# Mutating a minibinder against a glycosyl hydrolase

The target is a glycosyl hydrolase from Alphaproteobacteria.

Target sequence: MPLPEDETINALVSAASLPTRLYAALPSGIWESQDAGVVWSQRSSASALAVAVHPTNADHVVAVTGNGLFESRDGGANWTALARA

Starting binder: SELAEVLKYLAQFILIARDNGISIAEALKMLLEAMRNAPKKGGYIILRIKVGDPTVEIKAPAKYAKKFRELLEKLLESVEEEEERERERERER

This is the structural model for those sequences.
Amino acid sequence: MPLPEDETINALVSAASLPTRLYAALPSGIWESQDAGVVWSQRSSASALAVAVHPTNADHVVAVTGNGLFESRDGGANWTALARA
Amino acid sequence: SELAEVLKYLAQFILIARDNGISIAEALKMLLEAMRNAPKKGGYIILRIKVGDPTVEIKAPAKYAKKFRELLEKLLESVEEEEERERERERER
């Protein structure tokens, strides 16, 4: 699935140790690709303003969203609230 | 945008802090303390924060400094309230 074409990409990051793994922060949420942006899957639905990925652990991600700070240790399959806003 | 860049640095800092075993409350306090004494250069504030071995640098437009600090204060307040609620539940066992 491509990224939504009518949304601004607020952030786009790659894991240095696994550069085919991408994360994108969009108003529709956090999106993830395992193939350098050919296919994308939506990993969360909270409006996402920023995202960071661990350089040597592509599954460890922190997101800044309209609902607060969230952490995933499984590539965005599950998220834990670090701080709610 | 400039706001997105500031928030990117926030995400990166929190990631590094979590990787180093630092609680979210302590990480937010470290940011707020750094902001209190941050020098300004060329329309930016510069935060340098030691997180274990690495030093994290955050460069944010000075015009967003108030909004950034307010966000950090709000997040820290929320975290501390949740921690206090958990301590109360443990005492009422």

All structures and binding changes here are computed, not measured, and reflect how a structure prediction model judges each variant's interface.

## Variant 1

How does the binder respond to p.Arg18Gln/p.Leu75Phe?

The pair is predicted to be neutral, so the starting design remains the parent. In helix 1, Gln18 trades a salt bridge with the target's Glu71 for hydrogen bonds to Glu71 and His60. In helix 3, the larger Phe75 adds contacts with target Gly68 and Arg84. Gains and losses may cancel.

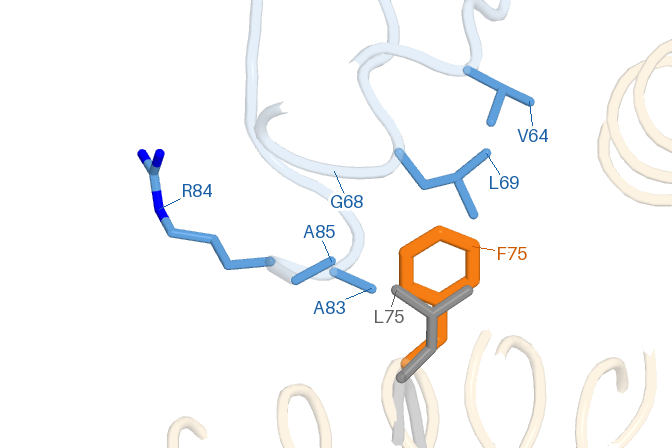
The p.Leu75Phe site near target Leu69, Ala83 and Arg84, with the old side chain gray, the new one orange and target residues blue. Dashes in these pictures mark polar contacts in a single prediction; a bond that most other predictions lack is treated as absent in the text.

## Variant 2

What follows from p.Leu15Gln/p.Arg18Gln/p.Leu75Glu/p.Val79Ile?

The predicted effect is strongly negative, and the binder cannot be placed reliably. The parent's Leu15 covers target Ala52, Val53, His54, His60 and Val62, while its Leu75 meets target Leu69, Ala83 and Ala85. Polar replacements probably suit these largely hydrophobic patches poorly.

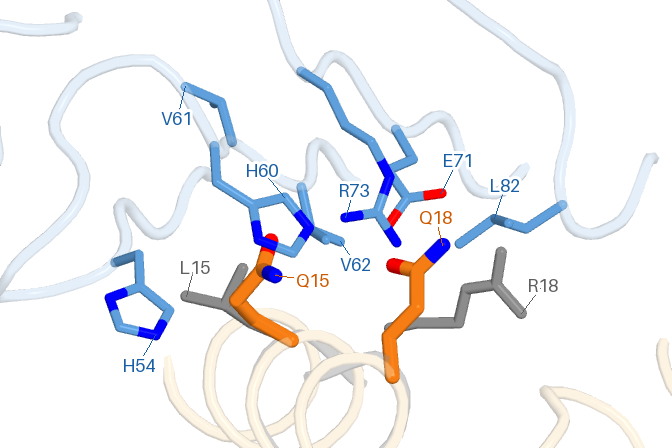
p.Leu15Gln/p.Arg18Gln overlaid on the parent's pose, near target His60, Val62 and Glu71.

## Variant 3

How does p.Leu15Phe/p.Asp19Phe/p.Lys74Arg/p.Leu75Arg fare?

It is a much poorer predicted binder, with no dependable pose. Phe19 cannot keep aspartate's hydrogen bond to the target's His54, and Arg75 brings charge to a nonpolar patch. Either could contribute.

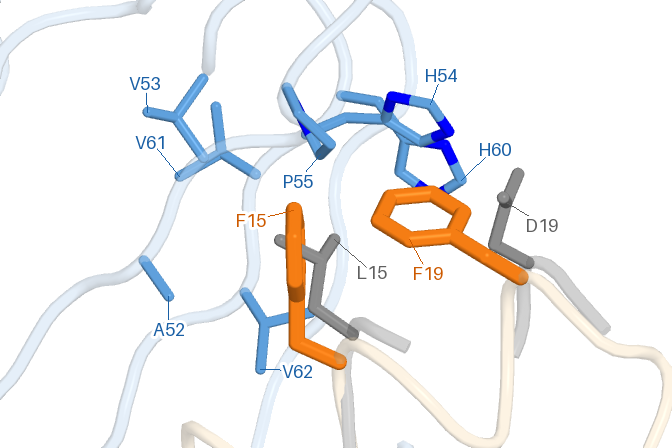
p.Leu15Phe/p.Asp19Phe beside target Ala52, His54 and His60.

## Variant 4

What does p.Ala4Gly/p.Leu7Met/p.Leu10Ile/p.Ile14Ala do in helix 1?

It is predicted to diminish binding. Leu7 rested against target Leu49 and Val64, whereas Met7 only grazes Ala50 and Val64. Ile10 and Ala14 keep their partners, although alanine offers the target's Val62 less surface. Thinner hydrophobic packing is a plausible cause.

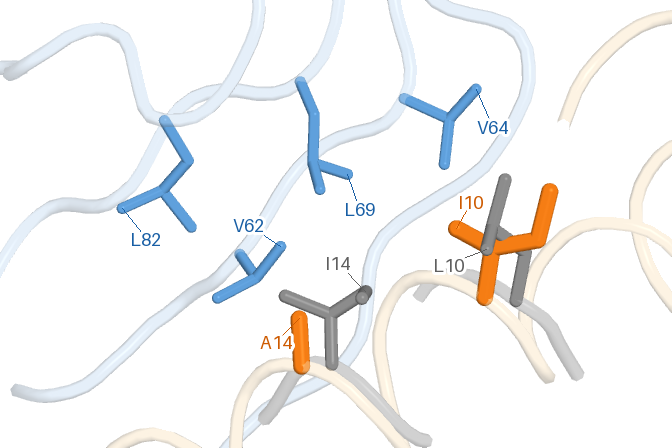
p.Leu10Ile/p.Ile14Ala facing target Val62, Val64 and Leu69.

## Variant 5

Where does p.Ala11Ser/p.Gln12Glu/p.Lys74Arg/p.Leu75Ile lead?

This variant is far less likely to bind, by the model. All four contacts weaken: position 11 leaves target Val51, 12 loosens from Ala52, 74 leaves Ala85, and 75 only brushes Ala83. Serine's hydroxyl may sit badly among the target's valines, but no mutation is isolated.

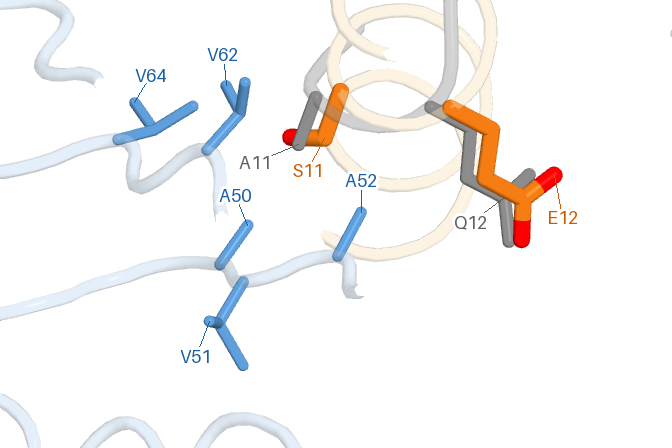
p.Ala11Ser/p.Gln12Glu near target Val51, Ala52 and Val62.

## Variant 6

What is the effect of p.Gln12Arg/p.Arg18Ala/p.Leu75Val/p.Ser78Asp?

The set is predicted to be highly deleterious, and its placement is uncertain. Ala18 can neither bridge to the target's Glu71 nor hydrogen-bond there as glutamine did. Val75 also offers less hydrophobic reach, so several losses may add up.

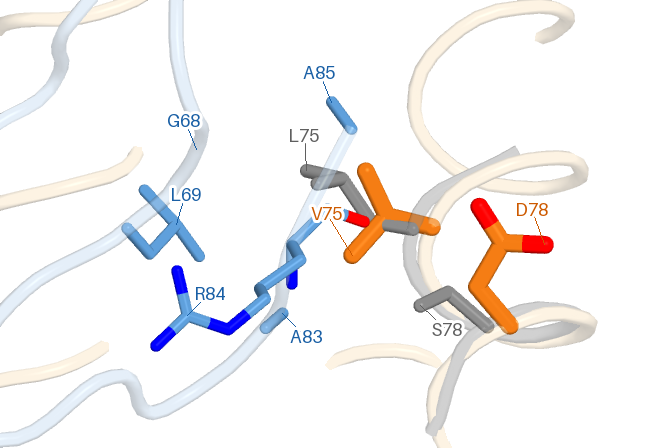
p.Leu75Val/p.Ser78Asp overlaid on the parent's pose, by target Leu69, Ala83 and Arg84.

## Variant 7

How does p.Ala4Phe/p.Leu10Lys/p.Lys74Met/p.Val79Phe compare with the parent?

Predicted binding falls sharply, and the model finds no convincing complex. Lys10 puts charge where leucine met target Val64 and Leu69, and Phe79 may crowd the spot where valine met target Ala83.

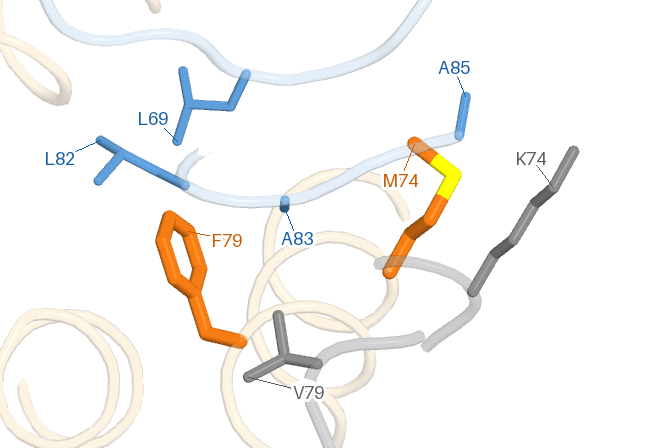
p.Lys74Met/p.Val79Phe near target Leu82, Ala83 and Ala85.

## Variant 8

What comes of p.Leu7Arg/p.Leu10Val/p.Ala11Val/p.Arg18Ile?

The predicted effect is negative. Val11 spreads over more of the target, including Ala52, Val62 and Val64. However, Arg7 loses target Val64, Val10 withdraws from the interface, and Ile18 keeps target Leu82 without the Glu71 salt bridge. These losses seem to outweigh the added packing.

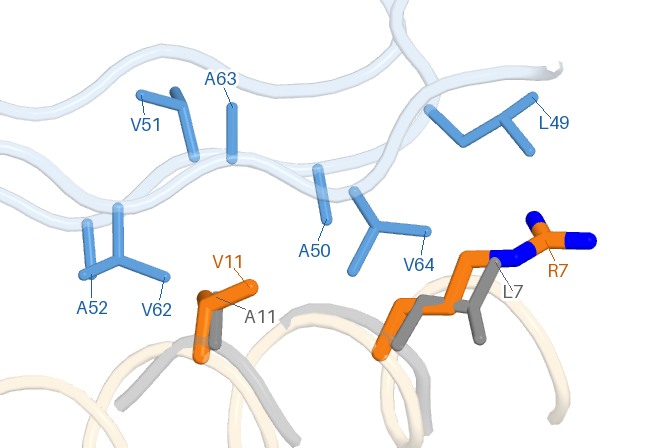
p.Leu7Arg/p.Ala11Val against target Leu49, Ala50 and Val62.

## Variant 9

What happens with p.Ala4Asn/p.Tyr9Gln?

The pair is predicted to be beneficial and is carried into the new parent. Near the start of helix 1, Ala4 only skimmed the target, while the amide of Asn4 hydrogen-bonds to target Asn10. That bond may help, though position 9, which makes no lasting contact before or after, could act indirectly.

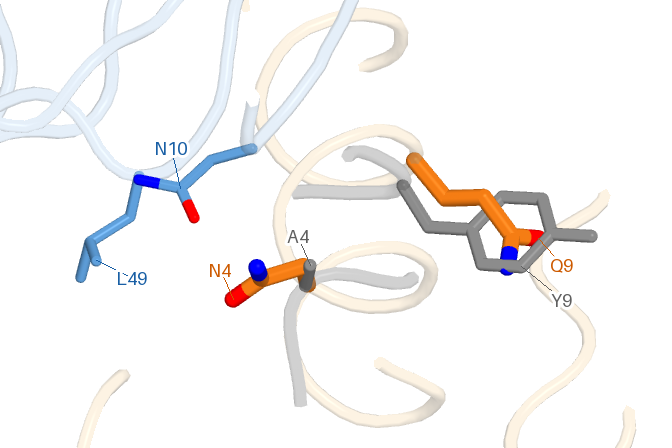
p.Ala4Asn/p.Tyr9Gln with target Asn10 and Leu49.

## Variant 10

What does p.Lys8Gly/p.Ile24Thr/p.Glu70Arg/p.Leu75Ile change?

It is predicted to boost binding, and all four mutations join the parent. The mutated sites do not explain why: Gly8, Thr24 in helix 2 and Ile75 all make lighter contact than before, and position 70 stays off the target.

Elsewhere, the binder's Ile14 moves from target Val62 to Leu69, and its Glu82 gains target Ala81 and Leu82, suggesting a favorable shift in seating. Asn4 now only skims target Asn10.

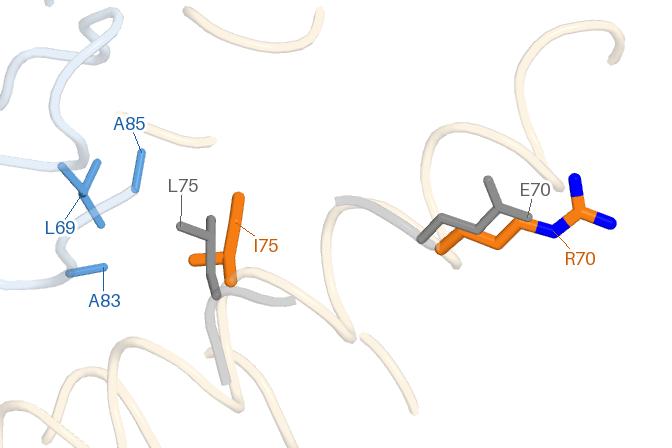
p.Glu70Arg/p.Leu75Ile with target Leu69, Ala83 and Ala85.

## Variant 11

How does p.Asn4Gln/p.Leu7Asn/p.Leu15Phe/p.Ser78Met perform?

It is much less likely to bind, by the model, which cannot settle on a pose. Asn7 replaces a hydrophobic partner of target Leu49 with a polar one, and Phe15 enlarges a closely surrounded side chain. Both are plausible liabilities.

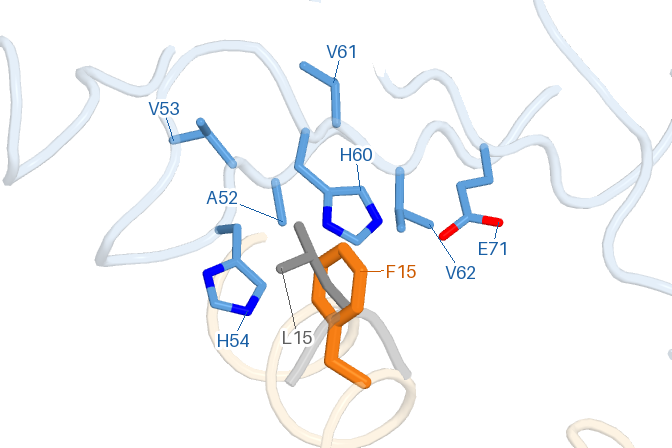
p.Leu15Phe among target Ala52, His54, His60 and Val62.

## Variant 12

What does p.Glu77Lys/p.Ser78Asp do in helix 3?

Predicted binding is essentially unchanged, and the parent stays. Ser78 lay against target Ala83 and hydrogen-bonded to the Arg84 backbone, whereas Asp78 only brushes that stretch, so the bond appears dispensable. Position 77 has no stable target contact either way.

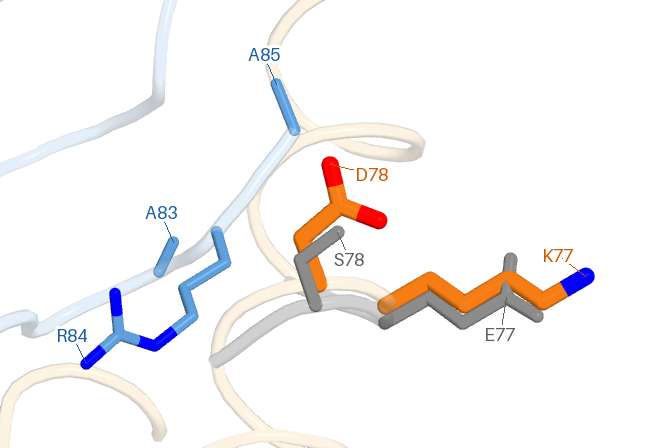
p.Glu77Lys/p.Ser78Asp near target Ala83, Arg84 and Ala85.

## Variant 13

What results from p.Asn4Gln/p.Ala11Arg/p.Ile16Phe/p.Arg18Asn?

A far poorer predicted binder results, without a trustworthy pose. Arg11 puts a long, charged side chain where alanine fitted against target Val62. Phe16 alters the contact with target Pro55, and Asn18 removes the Glu71 salt bridge. Crowding at 11 is one possible cause.

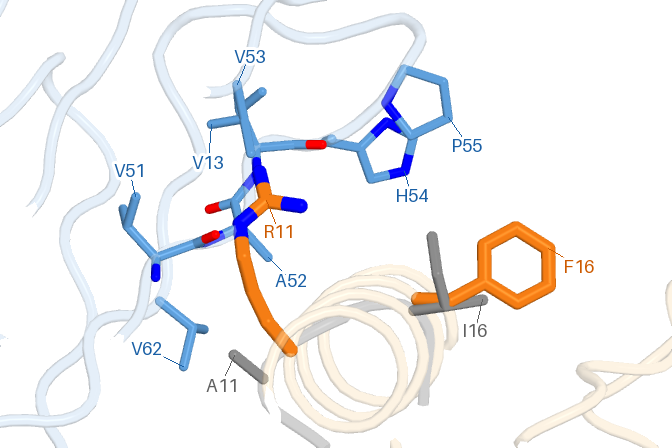
p.Ala11Arg/p.Ile16Phe overlaid on the parent's pose, near target Ala52, Pro55 and Val62.

## Variant 14

How does p.Ser78Asp/p.Glu88Ala fare?

The predicted effect is negligible, leaving the parent in place. Asp78 rests against the target's Arg84 without serine's backbone hydrogen bond, again at no evident cost. Position 88 lies outside the interface.

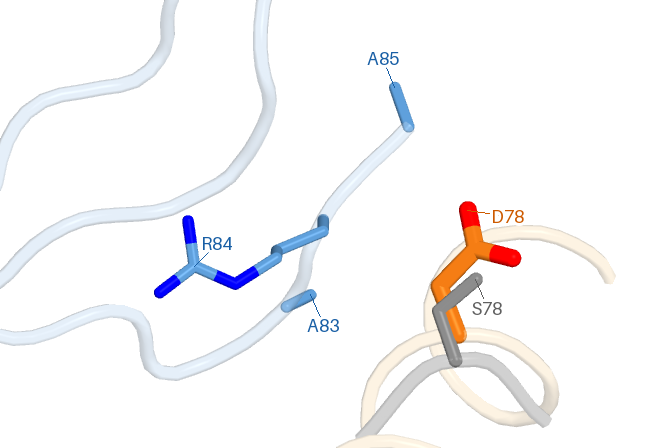
p.Ser78Asp beside target Ala83 and Arg84.

## Variant 15

What follows from p.Gln12Arg/p.Leu15Phe/p.Arg18Trp/p.Glu82Phe?

The combination is predicted to diminish binding greatly. Arg12 still grazes target Ala52, Phe15 keeps leucine's partners, and Trp18 adds target His60 and Val62. Yet two salt bridges disappear: binder 18 to target Glu71, and binder 82 to target Arg84, with Phe82 leaving the interface altogether. Aromatic bulk apparently cannot replace these charge pairs.

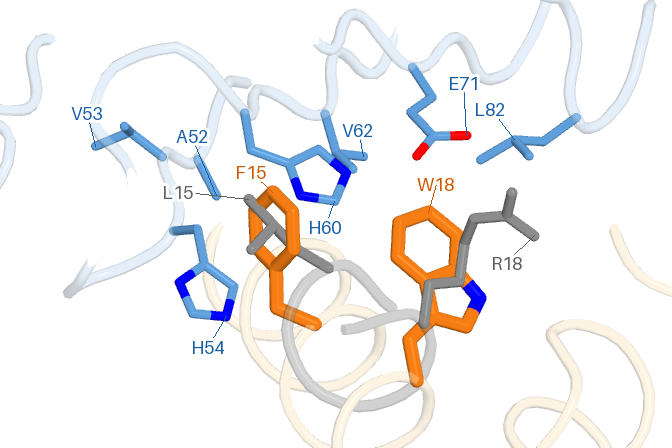
p.Leu15Phe/p.Arg18Trp against target His60, Val62, Glu71 and Leu82.

## Variant 16

What is the effect of p.Ile22Val/p.Tyr64Gln?

These mutations are predicted to be neutral and are not kept. Neither position 22, in a loop, nor 64, in helix 3, engages the target before or after, which fits the result.

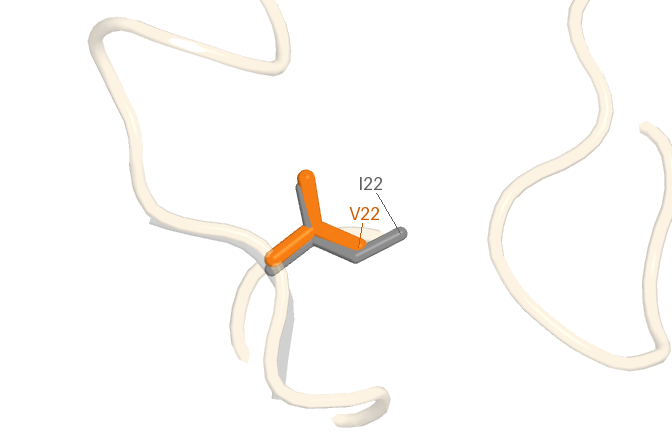
p.Ile22Val, with no target residue close enough to be drawn.

## Variant 17

Where does p.Leu71Phe/p.Ser78Asp lead?

It is predicted to be deleterious. Phe71 gains only a glancing contact with target Val64, while the binder's Glu82 loses its packing against target Ala81, Leu82 and Arg84. Since Asp78 was tolerated in variants 12 and 14, the bulkier Phe71 is the likelier cause, perhaps by displacing helix 3.

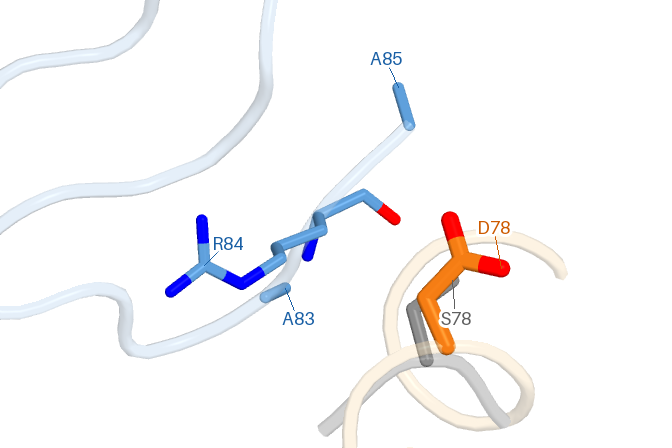
p.Ser78Asp next to target Ala83, Arg84 and Ala85.

## Variant 18

What happens with p.Lys74Ala/p.Ser78Asp?

Predicted binding holds level, and the parent is retained. Lys74 has no persistent target contact in this parent, so alanine probably removes little. Asp78 again gives up the backbone hydrogen bond and only skims target Ala83 to Ala85.

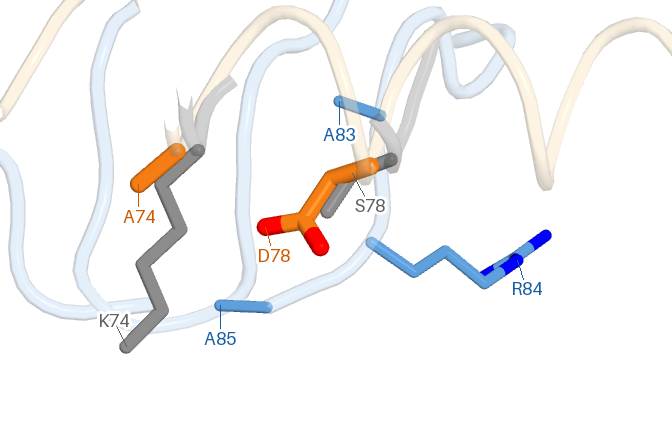
p.Lys74Ala/p.Ser78Asp with target Ala83, Arg84 and Ala85.

## Variant 19

How does p.Arg18Lys/p.Ile22Val/p.Met35Tyr/p.Leu47Phe compare?

It is a poorer predicted binder, for reasons the contacts do not reveal. Lys18 preserves the salt bridge with target Glu71 and the contact with Leu82, and the other sites stay off the target. Larger rings in helix 2 (Tyr35) and strand 1 (Phe47) might disturb the binder's own fold.

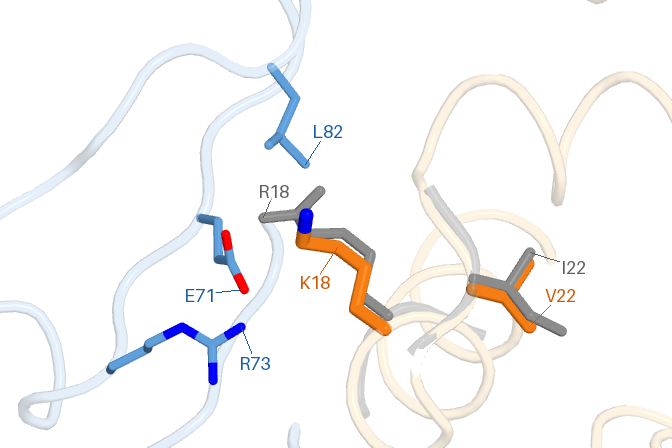
p.Arg18Lys/p.Ile22Val with target Glu71, Arg73 and Leu82.

## What this target wants from a binder

Variant 10 is the best overall, a far better predicted binder than the start, with a confidently modelled interface. It carries p.Ala4Asn/p.Lys8Gly/p.Tyr9Gln/p.Ile24Thr/p.Glu70Arg/p.Leu75Ile.

Final binder: SELNEVLGQLAQFILIARDNGISTAEALKMLLEAMRNAPKKGGYIILRIKVGDPTVEIKAPAKYAKKFRRLLEKILESVEEEEERERERERER

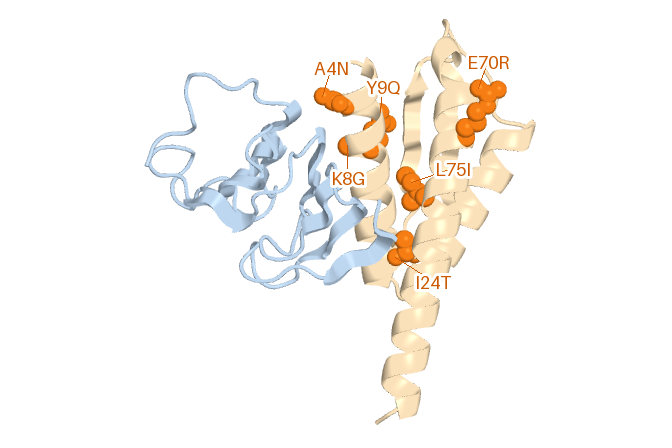
The final complex, with the target pale blue, the binder pale orange and side chains that differ from the start as orange spheres.

The predictions favor an aliphatic face on helix 1, laid across the target's strands. Leu15 is its center, covering target Ala52 to His54 and His60 to Val62. Around it, Leu7 meets target Leu49, the small Ala11 meets Val62, Ile14 meets Leu69 and Ile16 meets Pro55. On helix 3, Val79 rests against target Ala83.

Polar partners are favored around this core: Asp19 for the target's His54, Glu82 for its Arg84, and Arg18 for its Glu71, despite the like charge of target Arg73 nearby. Glutamine at 18 was tolerated alongside Phe75, and position 78 accepts serine or aspartate.

The predictions disfavor charged or polar residues at 7, 10, 11 and 15, charge at 75, and aromatic bulk at 15, 71, 79 and 82. Because these mutations always came with others, each warning is an inference from the combinations tried.